# A minibinder and its variants against a GntR family regulator

The binder covers a mostly helical surface on a GntR family transcriptional regulator from Micrococcales. Nonpolar side chains lie there alongside charged ones, some of which belong to a short loop. The binder is a helical miniprotein of 93 residues.

Target sequence, possibly one domain of the protein: MERVKRLPAITPESTGSAEIADKVRELILTGHFTPGEQVNEVHLASQLNLSRTPLREALQRLSQEGLLTGKRNRGLFMIELTKDDVGEIYRTRELLELTAAETITSRSAKRRQEVSARLVKIAMLLPEATAARDWASICRLDLRFHTKLVAEAGNSRLFRAYTTLAAESLICMRDLEGSYPTPGAWRDDHLAIAGMIASGSMDEVRSVLRKHLSAP

Starting binder: SKEEELAKSVKGLVKGFKFYLENSPEDHSETIQKLIELVDKLAKIIIKAGGNAEKAIEEARKLIEKEFAGVDEKIRSALISLVVNKIKGFYAQ

Predicted complex (target, then binder):
Amino acid sequence: MERVKRLPAITPESTGSAEIADKVRELILTGHFTPGEQVNEVHLASQLNLSRTPLREALQRLSQEGLLTGKRNRGLFMIELTKDDVGEIYRTRELLELTAAETITSRSAKRRQEVSARLVKIAMLLPEATAARDWASICRLDLRFHTKLVAEAGNSRLFRAYTTLAAESLICMRDLEGSYPTPGAWRDDHLAIAGMIASGSMDEVRSVLRKHLSAP
Amino acid sequence: SKEEELAKSVKGLVKGFKFYLENSPEDHSETIQKLIELVDKLAKIIIKAGGNAEKAIEEARKLIEKEFAGVDEKIRSALISLVVNKIKGFYAQ
């Protein structure tokens, strides 16, 4: 029997704050907030029929994720990404994702095919979301695919660096919805990328991935 | 050229779809063989269309409908959707 350690008691926070953060993140992705908008805690709690304490906690979590920014004496605001910010995010994603792809494509054919099998499972979820014009799902699936690609490189520091961009990547894609001439204009290269990884064709992966990440 | 770039991308897409079927619990051996042959045929269609997206789409759809007529309708429809959407997306940029 493990003995009790001498630590101060910790009272768990409400079990709802993580779920509330997920809900608010979804509202952000579906366009219920404009860039730079002030987030009024009292108003939002009323709109969502929530108590203020778990909502405040959820908003703090979203602020730590980079979706909200605090301004002294003015409260919380939706992050507003400039064109230069978007470019930096995409260039950084390109560097990290290409590094991961290079690591994976240097493996044996069996190991590359195992990675590709896991990637195509994600890629095959995108056609239905695209047909339904479900941009929020498209953004989440896109990020899920690229995050999995980086994870498969087996470099925990690379993965950790990549995940710091997750929230901002979602915002970049949300803000890009109106930039496409039609719903089908969004560049779904994911099956192609997975196939090229399986074949070990790093030159092709590099070309498609750069193009995929250059089209905001 | 843009058509060569698109053809490469469609080849990758078809290879990814082939790999998806290879990892299915069901046996898709006949369909997989058809996908191998499809890669070069789609590339030729795209290059011959010379930037005419509607022509490339119609010819690709006709080819897949013909070559995959005996394949499960869900698989055939998914393949058509993927290829058509890739061509549409490429020229809509």

Nothing here has been measured in the laboratory: the structures and all effects on binding are computed predictions.

At the start, the binder's first helix places L13 against target L191, F17 against M124, F19 against Q113, and Y20 against V120 and M124, while its E5 forms a salt bridge with target K211. From the fourth helix, binder L82 meets target M124 and L191, and binder K86 pairs with target D189. Every replacement is made in the binder, and each trial is compared with the best design so far.

## Trial 1: S9E and K15N

Together, S9E and K15N are predicted to be strongly beneficial. Binder S9 only grazes target A192 and M196, whereas the longer glutamate forms salt bridges with R187 and K211, despite the nearby negative charge of D189. Binder position 15 loses a faint contact with target G195, and the binder shifts, bringing its F17 onto target L191. Fuller engagement at position 9 may contribute, but neither replacement is isolated. Both are carried forward.

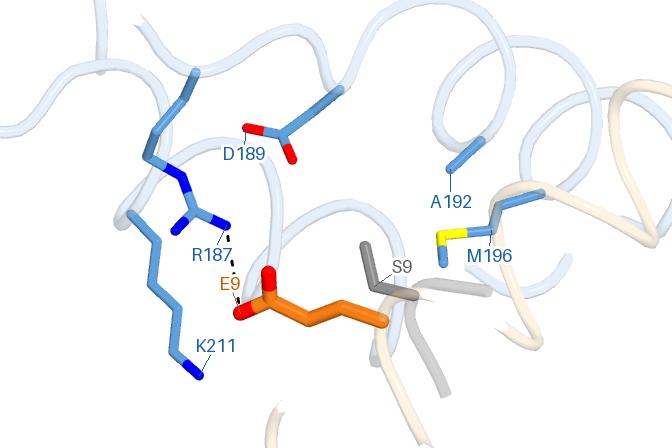
S9E, with the old side chain in gray, the new one in orange, and target R187, D189, A192, M196 and K211 in blue. Dashes in these pictures mark polar contacts in a single prediction; the description keeps to bonds found in a majority of the models.

## Trial 2: E9D and G89Q

The variant with E9D and G89Q scores far below the best design so far and is dropped. Aspartate, one carbon shorter than glutamate, keeps the bridge to target R187 but loses K211. In the binder's fourth helix, Q89 trades glycine's backbone hydrogen bond with target G184 for one to the D188 backbone and contact with R187. Binder L13 and F19 also lose nonpolar contacts, so the cost may be spread across the interface.

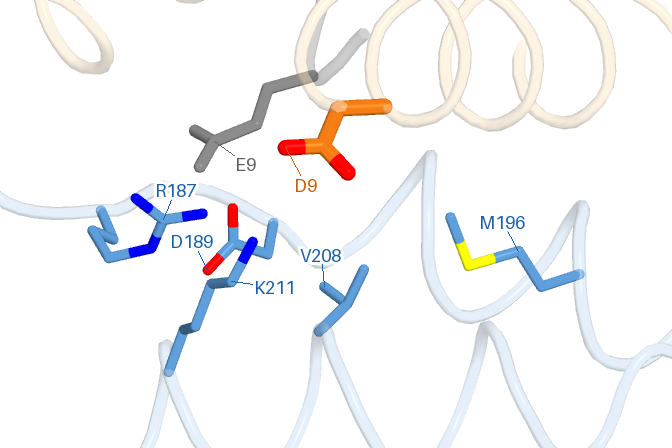
E9D with target R187, D189 and K211.

## Trial 3: E5Q and E9Q

Combining E5Q with E9Q is predicted to be deleterious, so both glutamates stay. Glutamine has a similar size but no charge: binder Q5 makes no lasting contact, and Q9 rests on target V208. Losing both partners of target K211 at once is a plausible cause, although binder K8 gains a salt bridge with target E204.

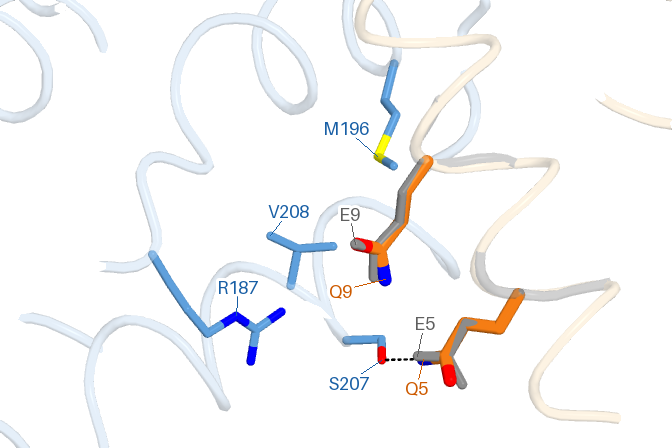
E9Q and E5Q, with the old binder overlaid on the new pose, near target R187, M196, S207 and V208.

## Trial 4: F17I and N23Y

With F17I and N23Y, the binder scores far below the best design so far, and neither is kept. Beforehand, binder F17 lies against target M124 and L191, and N23 just brushes target A117. The variant cannot be placed reliably on the target, so its contacts are unknown. Either removing the aromatic ring at 17 or adding one at 23 could spoil the fit.

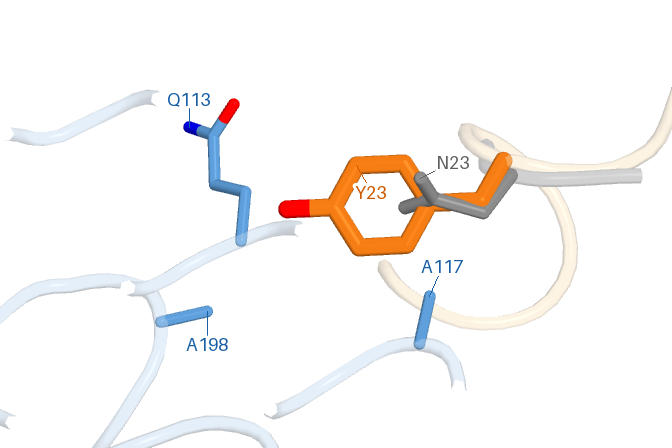
N23Y, with the variant overlaid on the earlier pose, beside target Q113, A117 and A198.

## Trial 5: V39K and G89S

V39K and G89S together score above the best design so far, and both are carried forward. Position 39, in the binder's second helix, has no persistent target contact before or after. Binder S89 rests against target R187, where glycine had bonded to the G184 backbone. Binder E9 also gains contact with target M196 and V208, and binder K8 with E204, while F19 and L82 lose some packing. The contacts do not settle which replacement helps.

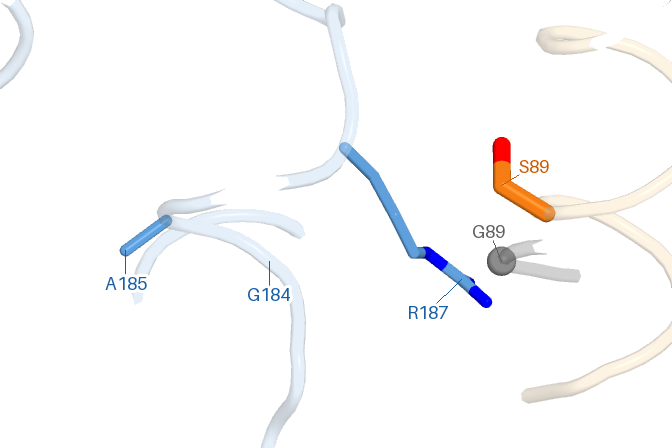
G89S with target G184, A185 and R187.

## Trial 6: E9Q and S89A

The pair E9Q and S89A is predicted to be strongly deleterious and is discarded. It removes the charge that pairs binder E9 with target K211, as well as the hydroxyl of binder S89 beside target R187. No dependable model of the complex emerges, and either loss could matter.

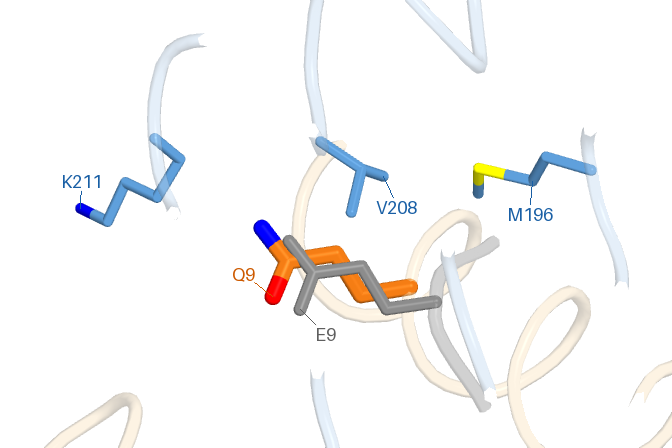
E9Q with target M196, V208 and K211.

## Trial 7: K8W and G12I

Introducing K8W and G12I gives a variant that scores far below the best design so far and is set aside. Binder K8 lies along target E204, while G12 sits close to target L191, A192, G195 and M196. The new arrangement is uncertain, but isoleucine may be too bulky for so close an approach, and tryptophan may suit the acidic neighbour less well than lysine.

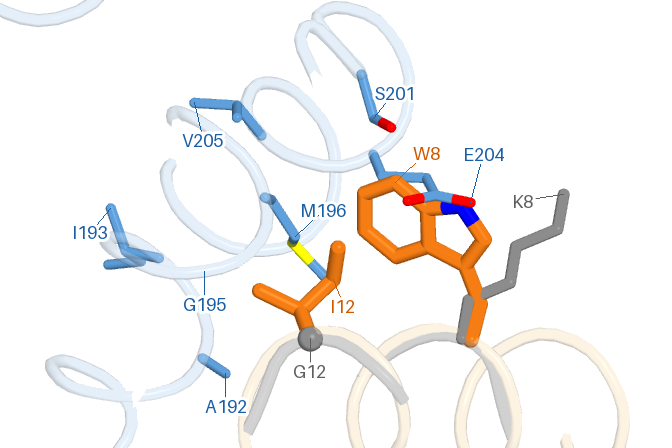
K8W and G12I, with the variant overlaid on the earlier pose, near target A192, G195, M196 and E204.

## Trial 8: F19I

On its own, F19I is predicted to be beneficial, and it is carried forward. The binder's phenylalanine contacts target Q113 and A198, whereas isoleucine settles against S116, A117 and V120. A compact, branched side chain appears to fit this stretch of target helix better than a broad, flat ring.

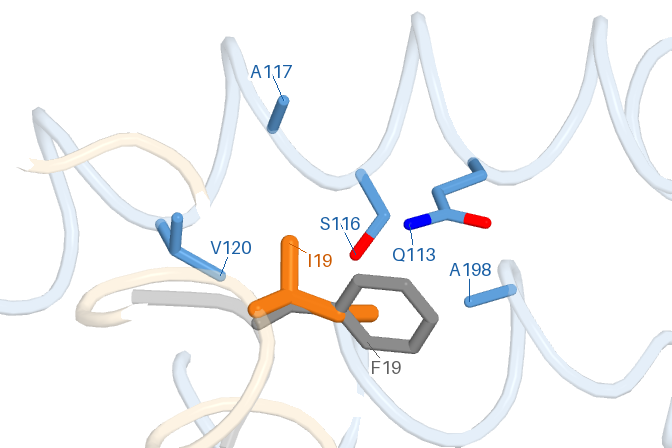
F19I with target Q113, S116, A117, V120 and A198.

## Trial 9: I19V and Q93M

I19V with Q93M is predicted to be neutral, and neither is adopted. Valine, also branched, keeps isoleucine's contacts with target S116, A117 and V120, which may explain the tolerance. At the binder's last residue, methionine only skims target R187, against which glutamine had packed.

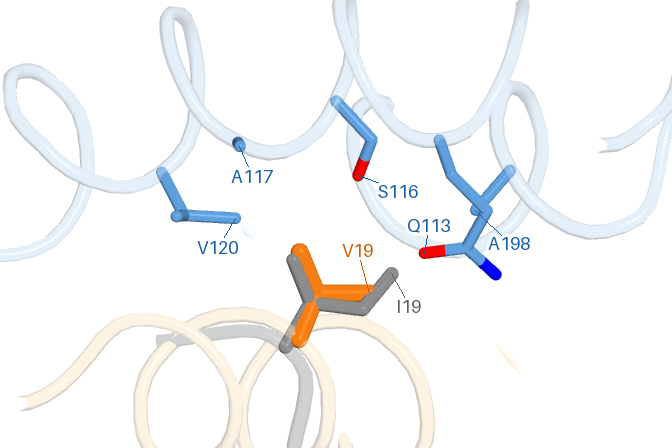
I19V with target S116, A117 and V120.

## Trial 10: Y20L and K86R

A binder carrying Y20L and K86R scores far below the best design so far and is not retained. Binder L20 still meets target V120 and M124, and R86 keeps lysine's salt bridge with target D189 and its proximity to the positive R187. However, binder F17 loses contact with target M124, suggesting disturbed nonpolar packing. This trial alone cannot separate the replacements.

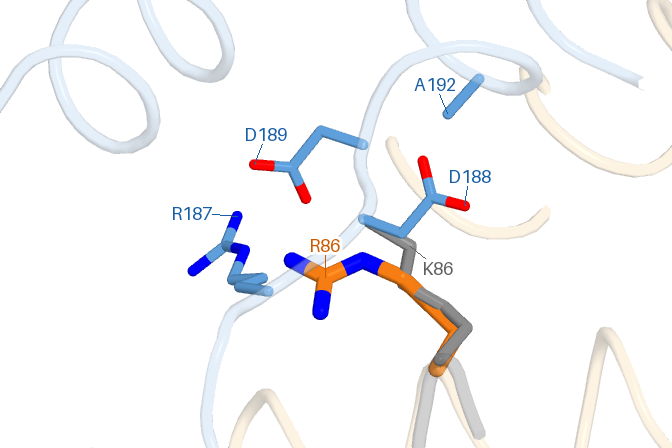
K86R with target R187, D188, D189 and A192.

## Trial 11: G16M and S89Q

For G16M and S89Q, the predicted effect is strongly deleterious, so both are dropped. Binder G16 lightly touches target V120, L191 and G195, as S89 does target A185, W186 and R187. Both replacements add considerable bulk close to the target. Crowding is a reasonable inference, though there is no trustworthy placement of the variant to confirm it.

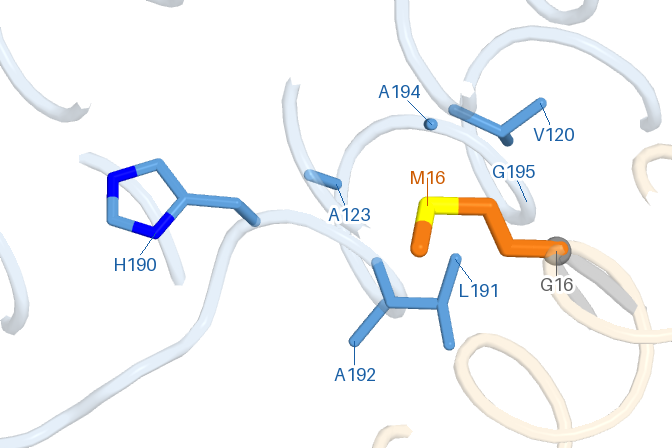
G16M, with the variant overlaid on the earlier pose, near target V120, L191 and G195.

## Trial 12: E5M and N23E

E5M plus N23E scores about level with the best design so far, which stays. Binder position 5 loses its salt bridge with target K211, position 23 loses its slight contact with target A117, and the binder sits differently. The E5 bridge therefore seems dispensable in this setting.

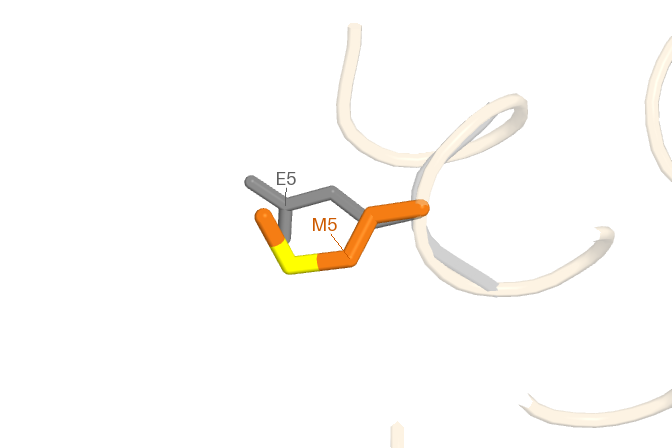
E5M, with the old binder overlaid on the new pose and no target residue near enough to draw.

## Trial 13: Y20L

Y20L alone is predicted to be strongly deleterious, and tyrosine stays. Leucine touches the same target residues, V120 and M124, but binder F17 again loses M124. The larger aromatic side chain may hold this cluster together in a way leucine cannot. Y20L is thus enough to account for trial 10, although the effect of K86R alone remains unknown.

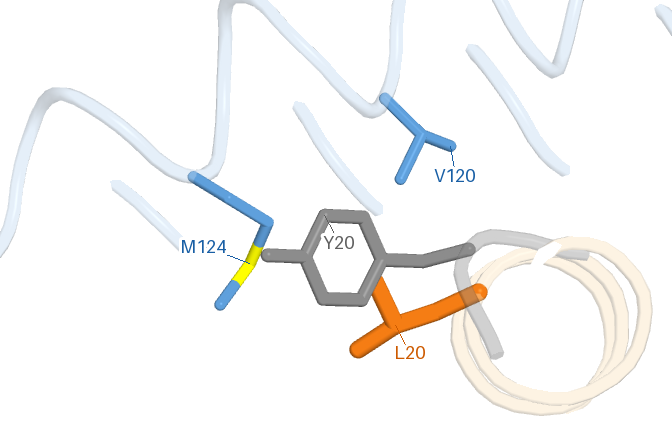
Y20L with target V120 and M124.

## Trial 14: E9V and Q93F

The combination of E9V and Q93F is predicted to be neutral and is not carried forward. Binder V9 retains contact with target M196, giving up V208 and both salt bridges but also escaping the like charge of D189. Binder F93 leaves target R187, and K86 gains a hydrogen bond to the target's D188 backbone. These changes may offset one another, so a charge at position 9 is not always required.

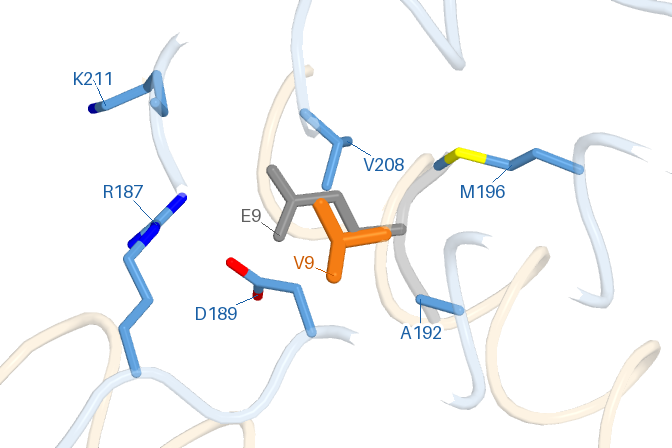
E9V with target R187, D189, M196, V208 and K211.

## Trial 15: N15M and K86H

With N15M and K86H, the variant scores about the same as the best design so far, which is retained. Binder M15 still rests on target G195 but lacks asparagine's hydrogen bond to its backbone. Binder H86 loses the bridge to target D189 and also the like-charge approach to R187, perhaps an even trade.

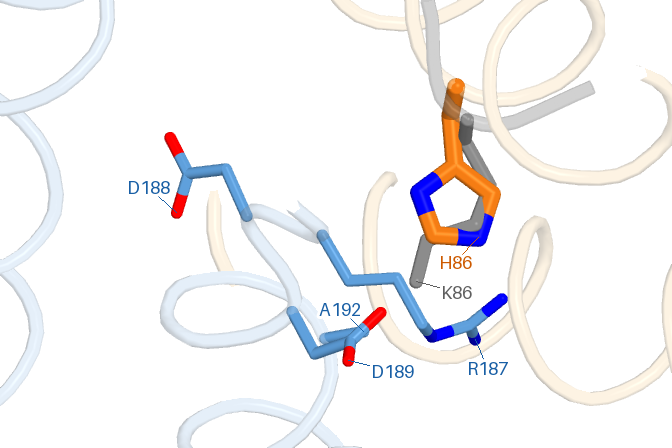
K86H with target R187, D188, D189 and A192.

## Trial 16: G12A and N15I

G12A and N15I are together predicted to be neutral, and neither is kept. Binder A12 nestles against target A192, G195 and M196, suggesting that there is room for a methyl group. Binder I15 touches target G195 without the hydrogen bond. Elsewhere, binder L13 gains target L191 while I19 loses target V120.

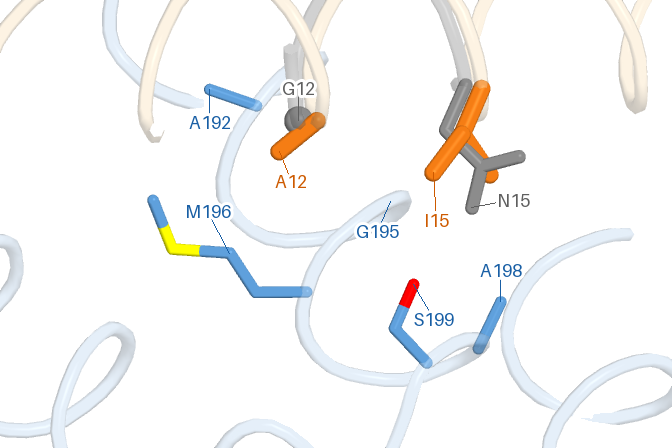
G12A and N15I with target A192, G195, M196, A198 and S199.

## Trial 17: E22T

E22T scores on a par with the best design so far and is not adopted. The binder's glutamate forms a hydrogen bond with target Q113, while the shorter threonine makes no stable contact. That bond appears to add little, as is common where water competes for polar groups.

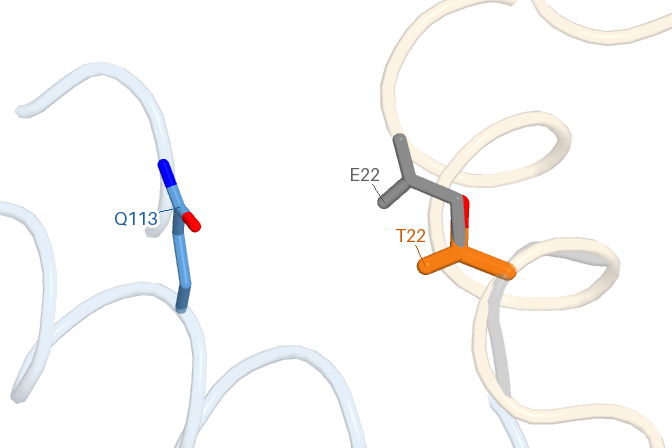
E22T with target Q113.

## Trial 18: L13V

The replacement L13V is predicted to be neutral, so leucine stays. Both binder side chains lie against target A192, and the smaller nonpolar residue seems sufficient for that contact.

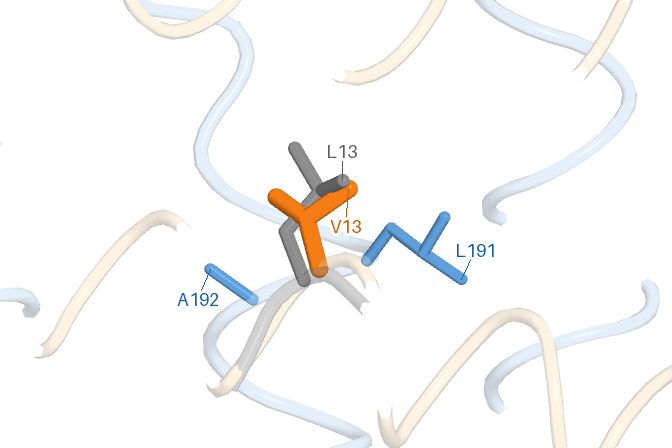
L13V with target L191 and A192.

## The best design overall

The best design is the one from trial 8, carrying S9E, K15N, F19I, V39K and G89S. It scores far above the start, and its interface is predicted with confidence.

Final binder: SKEEELAKEVKGLVNGFKIYLENSPEDHSETIQKLIELKDKLAKIIIKAGGNAEKAIEEARKLIEKEFAGVDEKIRSALISLVVNKIKSFYAQ

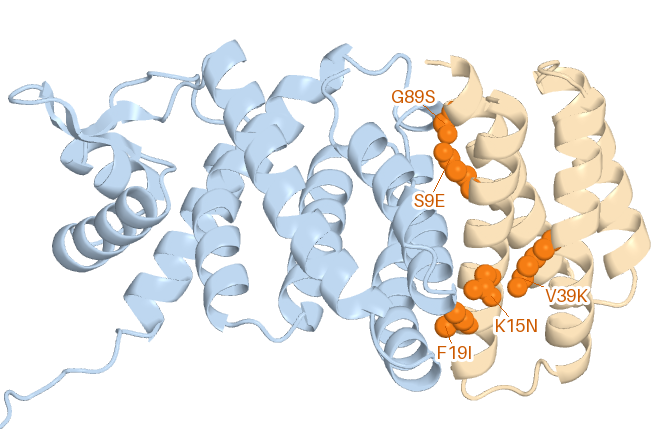
The final complex, with the target in pale blue, the binder in pale orange, and side chains that differ from the start as orange spheres.

## What this target wants from a binder

The predictions favor a nonpolar core in which binder F17, Y20 and L82 cover target V120, M124 and L191. The clearest evidence is for tyrosine over leucine at 20, and for isoleucine over phenylalanine at 19, where valine also seems acceptable. Support for F17 comes from a paired replacement, and L82 is untested.

Around this core, the favored design has binder E5 and E9 facing target K211. Each can be lost in some combination, but replacing both with glutamine is disfavored, as is every variant with aspartate or glutamine at 9. Binder positions 13, 15, 22, 86 and 93 each tolerate some change.

The predictions also favor small residues where the binder approaches the target closely: glycine or alanine at 12, glycine at 16 and serine at 89. Bulky side chains at these positions are best avoided, with the caution that each was tried only alongside another replacement.